# Side chains at the interface of a minibinder and a monooxygenase reductase

An alanine in a target helix lay at the heart of this site, offering its backbone for hydrogen bonds and its methyl group for packing. The target was the reductase component of 3-hydroxy-9,10-secoandrosta-1,3,5(10)-triene-9,17-dione monooxygenase from Actinomycetes, and its partner was an 83-residue minibinder. Nothing was tested at the bench, and all structures and changes in binding were computed.

Target sequence: MKESSDEAAQLDKASVDGDTFRSVLGNFASGVVLVTAMLDGEPVGLTAQSFMSLSLDPPLVMFCPAKSSKSWPKIRRAKHFAANILSEGQQHLSSQFARSGGDKFAGVSWEPGPSGAPLVEGVLAHIDCMIDAVHDGGDHDIVVGRVLHLDAETDKKPLVFFRSTFSNLAVQ

Starting binder: MRRRSNASPAERRAAQREFRSLRRRIERAYRAGNDRLLDRLMEELDDLIEDYYTDEMFNFYFQMQARKPGGSYKSRFDDFTPF

Predicted starting complex, target first:
């Protein structure tokens, strides 16, 4: 019976259009993080929206950097990172850390956290981590972080990413 | 066309006029399916963002990235790949 084999082959060849994928998944609003690390005295970082909580016990978070990222290999070698949850008014840092090349930390105030990772001033929250595991995720990696320390500013509001747009929470 | 980050009010106004023109040309190239022109214009937008950053320019940039049919633009923003 070749019919089930043909159906499996068709499913294997099926693809979701990338534009449709992004437009649908963009309806899941997220915060924005700067993922930072210190590698041999060099501060490094990238921007991510694919960040989430994972586990309470042990305390785990995750984020998903693209395999094409210029900064992810450096963060991986550092074996630690901080997630800096951006506050409203910090959209320009998303742009600055998103761009490969140049000096990402130019004009950025930060101090080292317990792991050595830069903790960026003015953010909504810091989550300082050691890398616990890295799994394959297609064109991205899945990075699991074991949380060492975390803190938040209760009077700050988040930078939001929704439908390919950086926004702020409505106050009303 | 490059400017320093502490641009004068006149320079900021000129950059905003350039952005509005560039946005219209990008939207037109997209509707026309002219991918080569679209890629070139998005590179010009990237340069403008580097020189005269505004939140509006960056938002427009990623809105256009989300709409690119069948691929991605050449980009210097490869340390952020949102959905």
């Amino acid at each position: 019976m070749k019919e089930s084999s043909d159906e499996a082959a068709q499913l294997d060849k099926a693809s979701v259009d990338g534009d449709t994928f992004r437009s649908v998944l963009g309806n899941f609003a997220s915060g924005v993080v700067l993922v930072t690390a210190m590698l041999d005295g060099e501060p490094v970082g990238l921007t991510a929206q694919s960040f989430m909580s994972l586990s309470l016990d042990p305390p785990l978070v995750m984020f998903c950097p693209a395999k094409s990222s210029k900064s992810w290999p450096k963060i991986r070698r550092a074996k630690h990172f901080a997630a800096n949850i951006l506050s409203e008014g910090q959209q320009h840092l998303s742009s600055q850390f998103a761009r490969s090349g140049g000096d990402k930390f130019a004009g950025v105030s930060w101090e080292p956290g317990p792991s050595g990772a830069p903790l960026v001033e003015g953010v909504l929250a810091h989550i300082d981590c050691m890398i616990d595991a890295v799994h394959d995720g297609g064109d991205h990696d899945i990075v699991v972080g074991r949380v060492l320390h975390l803190d938040a500013e209760t009077d700050k509001k988040p930078l939001v990413f929704f439908r390919s747009t950086f926004s702020n929470l409505a106050v009303q | 066309m490059r400017r320093r980050s502490n641009a004068s009010p006149a320079e900021r106004r000129a950059a905003q006029r350039e952005f509005r023109s560039l946005r219209r040309r990008i939207e037109r190239a997209y509707r026309a399916g002219n991918d080569r022109l679209l890629d070139r214009l998005m590179e010009e937008l990237d340069d403008l963002i580097e020189d005269y950053y505004t939140d509006e320019m960056f938002n427009f940039y990623f809105q256009m990235q989300a709409r690119k049919p069948g691929g991605s633009y050449k980009s210097r923003f490869d340390d952020f790949t949102p959905f």

That alanine, A98, met the binder's tail from F77 to F80, while the binder's third helix lay against target S94, S95, T165 and F166. Every swap was made in the binder, and each variant was compared with the parent sequence, the best design up to that point.

## The tail and the third helix

The first variant combined R67Y, R76K, F77L and D79Y, and predicted affinity fell. No reliable pose emerged. In the parent, D79 had formed a salt bridge with target K104 and hydrogen bonds to S69, K70 and S71. A bulky, neutral tyrosine could hardly reproduce this network, although the accompanying swaps may have contributed.

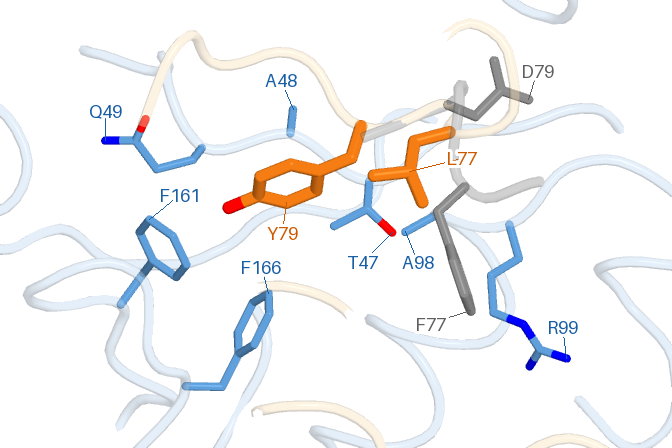
D79Y and F77L near target T47, A98 and R99, with old side chains in gray, new ones in orange and target residues in blue. Dashes in these pictures mark polar contacts in a single prediction; the text follows the consensus of the predictions, so the two can differ.

With Y53Q, D55Y, F58S and F77Q, predicted affinity fell sharply. The binding mode was uncertain, but the variant had given up the rings of Y53, F58 and F77, which all rested on target S95 and its surroundings. Their polar replacements probably covered that surface poorly.

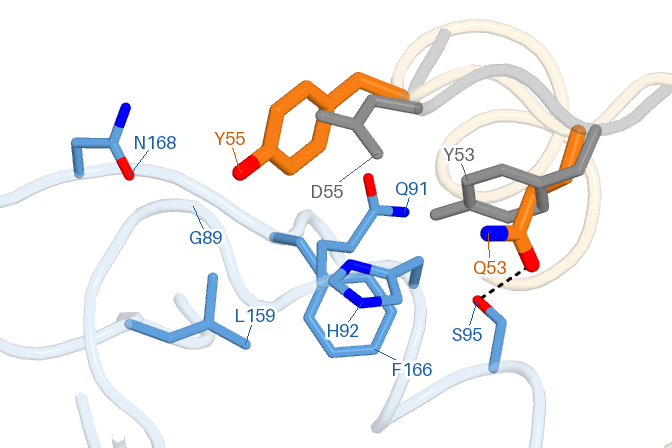
D55Y and Y53Q beside target Q91, H92, S95 and F166.

N59G, Q63E and G70A together lowered predicted affinity. Binder N59 had packed against target T165 and F166 and hydrogen-bonded to the F166 backbone, while Q63 bonded to T165. Glycine and glutamate only grazed this region, suggesting that the neutral amides suited the target strand better.

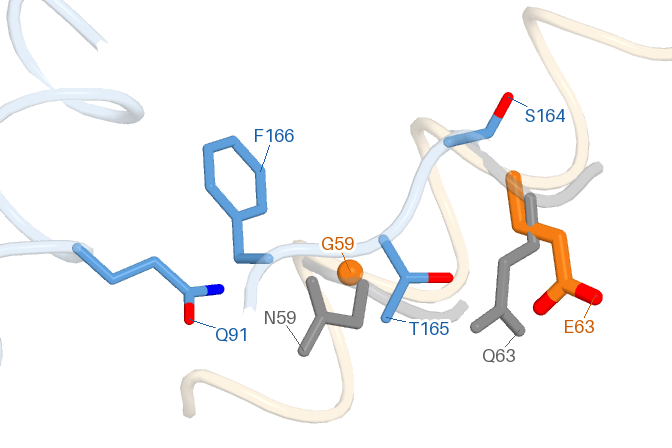
N59G and Q63E facing target S164, T165 and F166.

Predicted affinity also fell for Y53T, D55Q, Q65A and A66N. Threonine lacked the broad ring that Y53 had laid over target H92 and S95, but with no dependable model of the complex, the cause remained open.

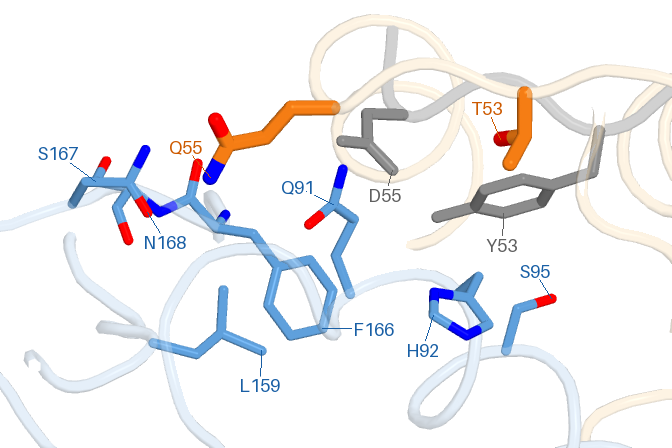
D55Q and Y53T near target Q91, H92 and S95.

A variant carrying Y53F, A66S, K68Y and D78S had lower predicted affinity. It retained a ring at binder position 53, without the hydroxyl, and removed the charge with which D78 had paired with target K70. It could not be placed with confidence, so neither change could be blamed.

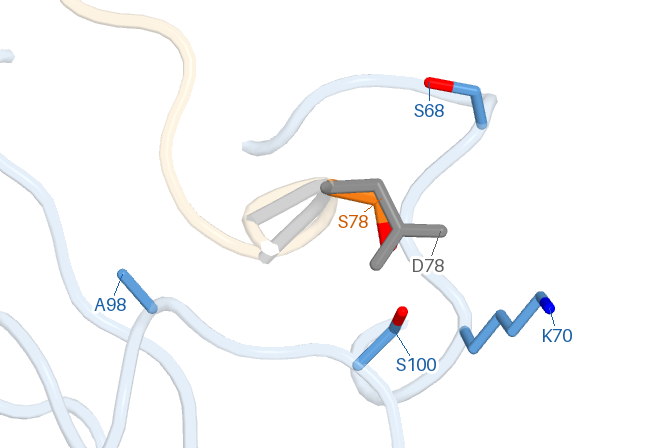
D78S beside target K70, A98 and S100.

R67K, F77A and D78S brought a fall in predicted affinity. Binder F77 had spread across target S95, A98 and R99, whereas alanine merely brushed A98. Serine kept a hydrogen bond to target S100 but lost the K70 salt bridge and the backbone bond with A98. Binder D79 and F80 also lost some packing, as though the tail had loosened.

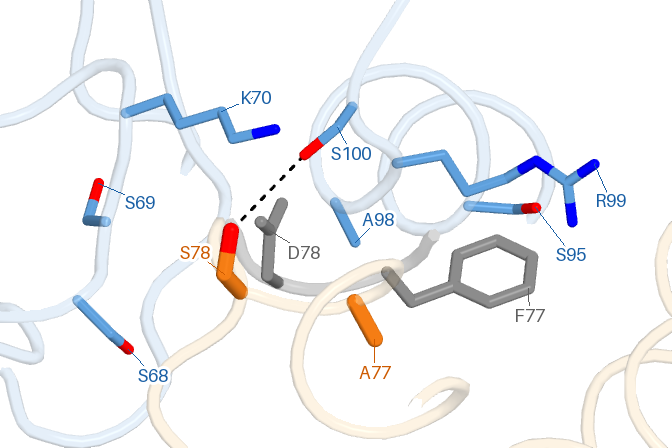
D78S and F77A near target K70, S95, A98 and R99.

For I49R, Y53N and F83K, predicted affinity fell steeply. No trustworthy pose was obtained. The swaps removed rings from target H92 and F21 and introduced an arginine where isoleucine had lain near target R99, so lost packing and charge repulsion were both plausible causes.

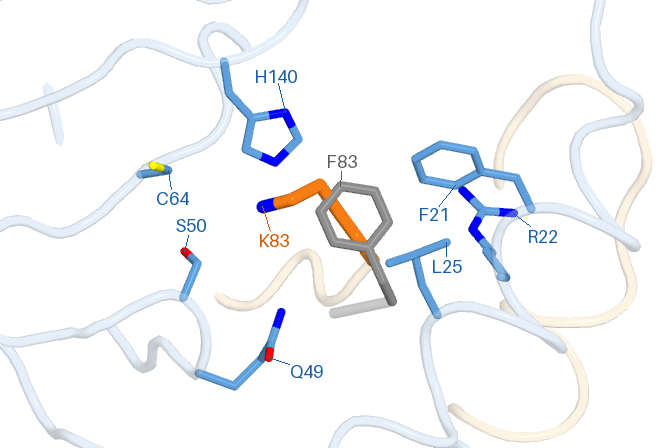
F83K among target F21, R22, Q49 and H140.

K68Y, P69G and D78S left predicted affinity essentially unchanged. Binder position 68 lost its backbone hydrogen bond to target R22, while G69 gained one to D19. S78 kept the backbone bond with target A98. The K70 salt bridge therefore seemed dispensable, unless the other swaps had offset its loss.

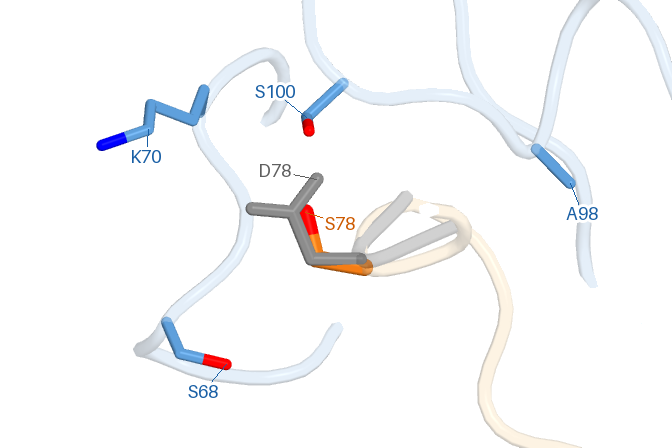
D78S alongside target S68, K70, A98 and S100.

## The S94 helix and the S100 loop

When F58W was paired with D78V, predicted affinity rose substantially. Tryptophan kept the packing of phenylalanine against target S94, S95 and F166, extended it to Q91 and A98, and added a hydrogen bond to S94. A larger ring with an NH donor appeared well matched to this partly polar surface. Valine traded the polar side-chain contacts of D78 for packing against target K70 and S100, preserving the backbone bond with A98. Binder residues 65, 66 and 68 also gained contacts around target D19 and R22, though D46 lost its salt bridge to R99. Neither swap was tested alone, and both entered the parent sequence.

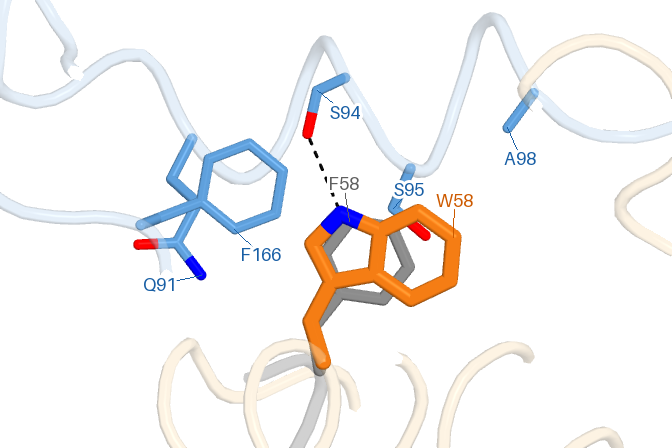
F58W against target Q91, S94, S95, A98 and F166.

Predicted affinity fell with R4K, D55E, Q63M and R76K. Methionine could not maintain the hydrogen bond of Q63 to target T165, and K76 brought its positive charge close to target R99. Backbone bonds to target G18 and D19 also disappeared. E55 held target Q91 much as aspartate had, making it a less likely cause.

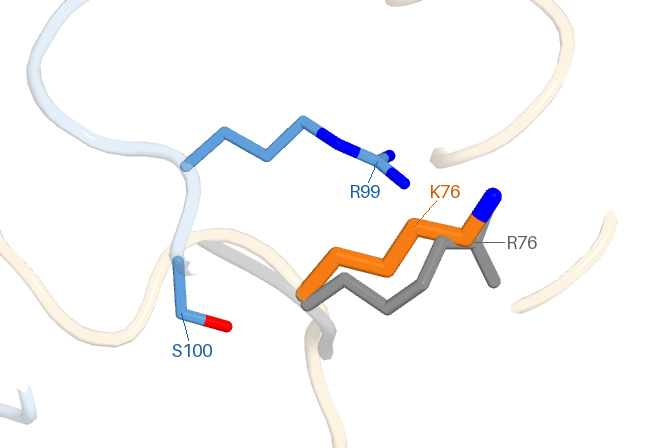
R76K beside target R99 and S100.

## The helix end and the returning tail

F62V, K68L and V78P raised predicted affinity, and all three were carried forward. The contacts explained this poorly. V62 retained target F161 but released S164 and F166, L68 made no lasting contact, and P78 kept only the packing against S100. Elsewhere, binder Q63 gained packing on target S164, and F80 on F161. Proline, which cannot donate a backbone hydrogen bond, may have compensated by stiffening the tail.

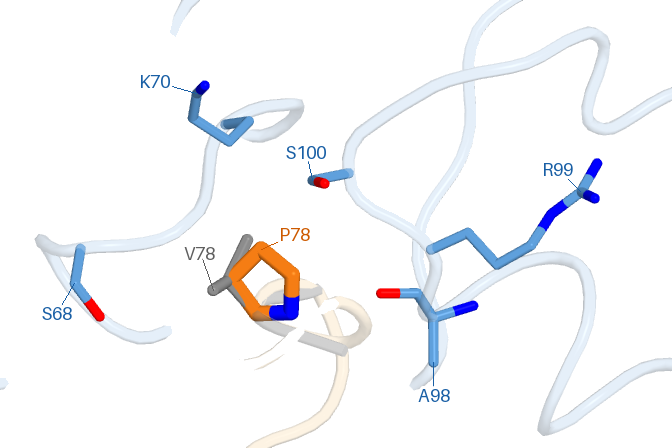
V78P near target K70, A98, R99 and S100.

Predicted affinity rose on adding D46E, Q65L, G70P and P82V, and this variant became the parent sequence. P70 settled against target G18, where glycine had made no stable contact. V82 touched target Q49 and F161 more lightly than proline had, but binder T81 gained packing on H140, and F83 on Q49. Binder L68 also formed a backbone bond to target R22. A firmer loop and a reseated tail offered a possible explanation, since E46 and L65 made little or no contact.

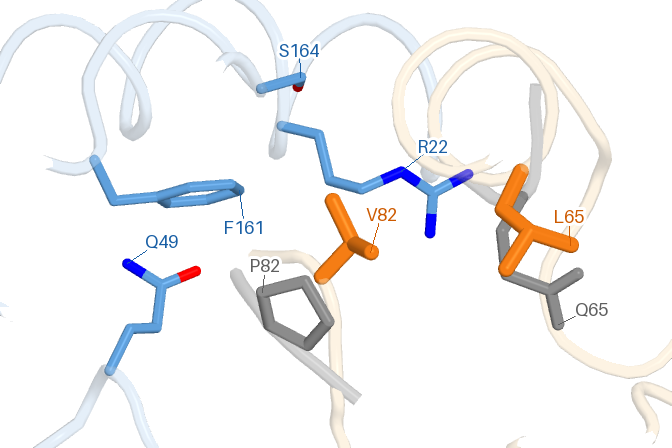
P82V and Q65L near target R22, Q49, F161 and S164.

## The A98 surface and the flanking strand

R67Y, F77V and P78L produced a large fall in predicted affinity. Valine lost the packing of F77 on target A98 and R99, and leucine lost that of P78 on S100. The backbone bond from binder R76 to target S100 and the bond from T81 to H140 vanished too, which suggested that the tail had shifted. Y67 remained peripheral.

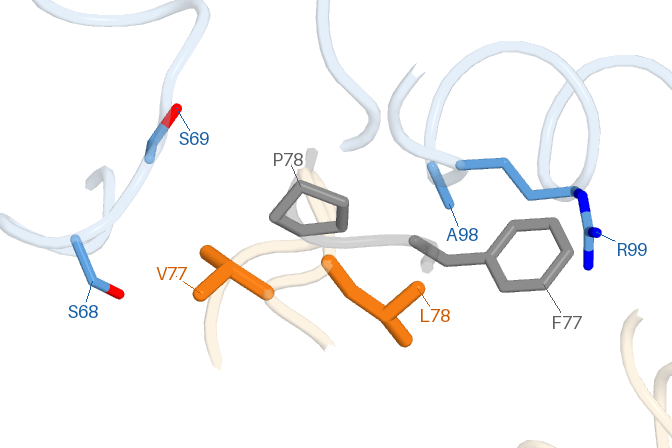
F77V and P78L near target S69, A98 and R99, with the old binder laid onto the new pose.

Under Y53V and P78I, predicted affinity fell markedly. Y53 had covered target H92 and S95 and hydrogen-bonded to the H92 backbone, whereas valine scarcely reached S95. I78 packed against target K70 and S100 and restored the A98 backbone bond, yet binder F80 lost its packing on A48 and Q49, and T81 its bond to H140. The missing tyrosine, the disturbed tail or both could have been responsible.

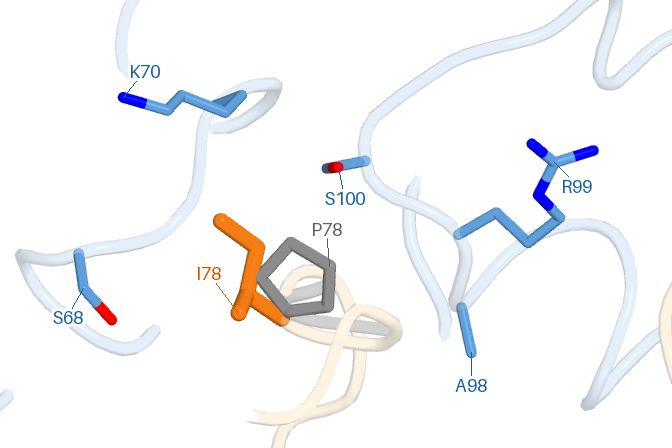
P78I beside target K70, A98 and S100.

The combination of D55E, N59H, A66V and R67Y cut predicted affinity heavily. Histidine still met target T165 but lost the packing and backbone hydrogen bond that N59 had made with F166, and binder Q63 lost its bond to T165. V66 gained contacts with target R22 and S164, while binder P70 left G18. These larger side chains may have displaced the helix from the strand.

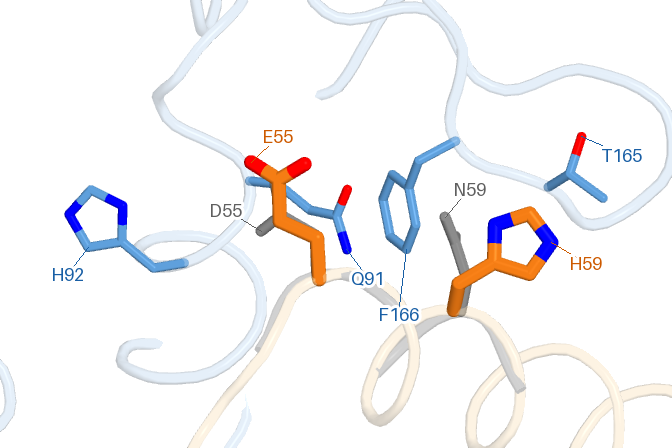
N59H and D55E near target Q91, H92, T165 and F166.

## What the site asks of a binder

The best design carried D46E, F58W, F62V, Q65L, K68L, G70P, D78P and P82V. Its interface was modelled with confidence, and its predicted affinity stood far above that of the starting binder.

Final binder: MRRRSNASPAERRAAQREFRSLRRRIERAYRAGNDRLLDRLMEELEDLIEDYYTDEMWNFYVQMLARLPPGSYKSRFPDFTVF

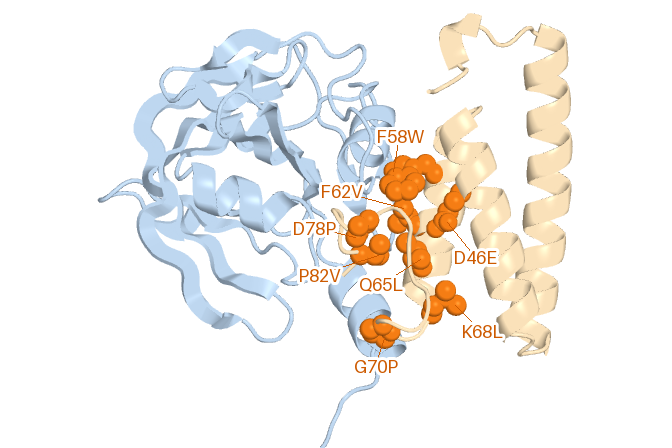
The whole final complex, with the target in pale blue, the binder in pale orange and side chains that differ from the start as orange spheres.

The predictions favored aromatic cover along the target helix from Q91 to A98, with tyrosine at binder position 53, tryptophan at 58 and phenylalanine at 77. Against target T165 and F166, they favored the neutral amides N59 and Q63. In the tail, binder D79 supplied a small acid for the polar pocket around target S69, S71 and K104, and F80 a ring between target A48, A98, F161 and F166, although F80 was never varied. Binder T81 and F83 completed the interface at target H140 and Q49.

Compact nonpolar residues featured in the improved designs, with valine or proline at binder position 78 and proline at 70. Leucine and isoleucine at 78 appeared only in much poorer variants. Because swaps always came in groups, these preferences remain inferences. Taken together, the predictions argued against removing the aromatic rings at 53, 58 and 77, replacing D79, adding positive charge near target R99, or giving up the hydrogen bonds to target T165 and F166.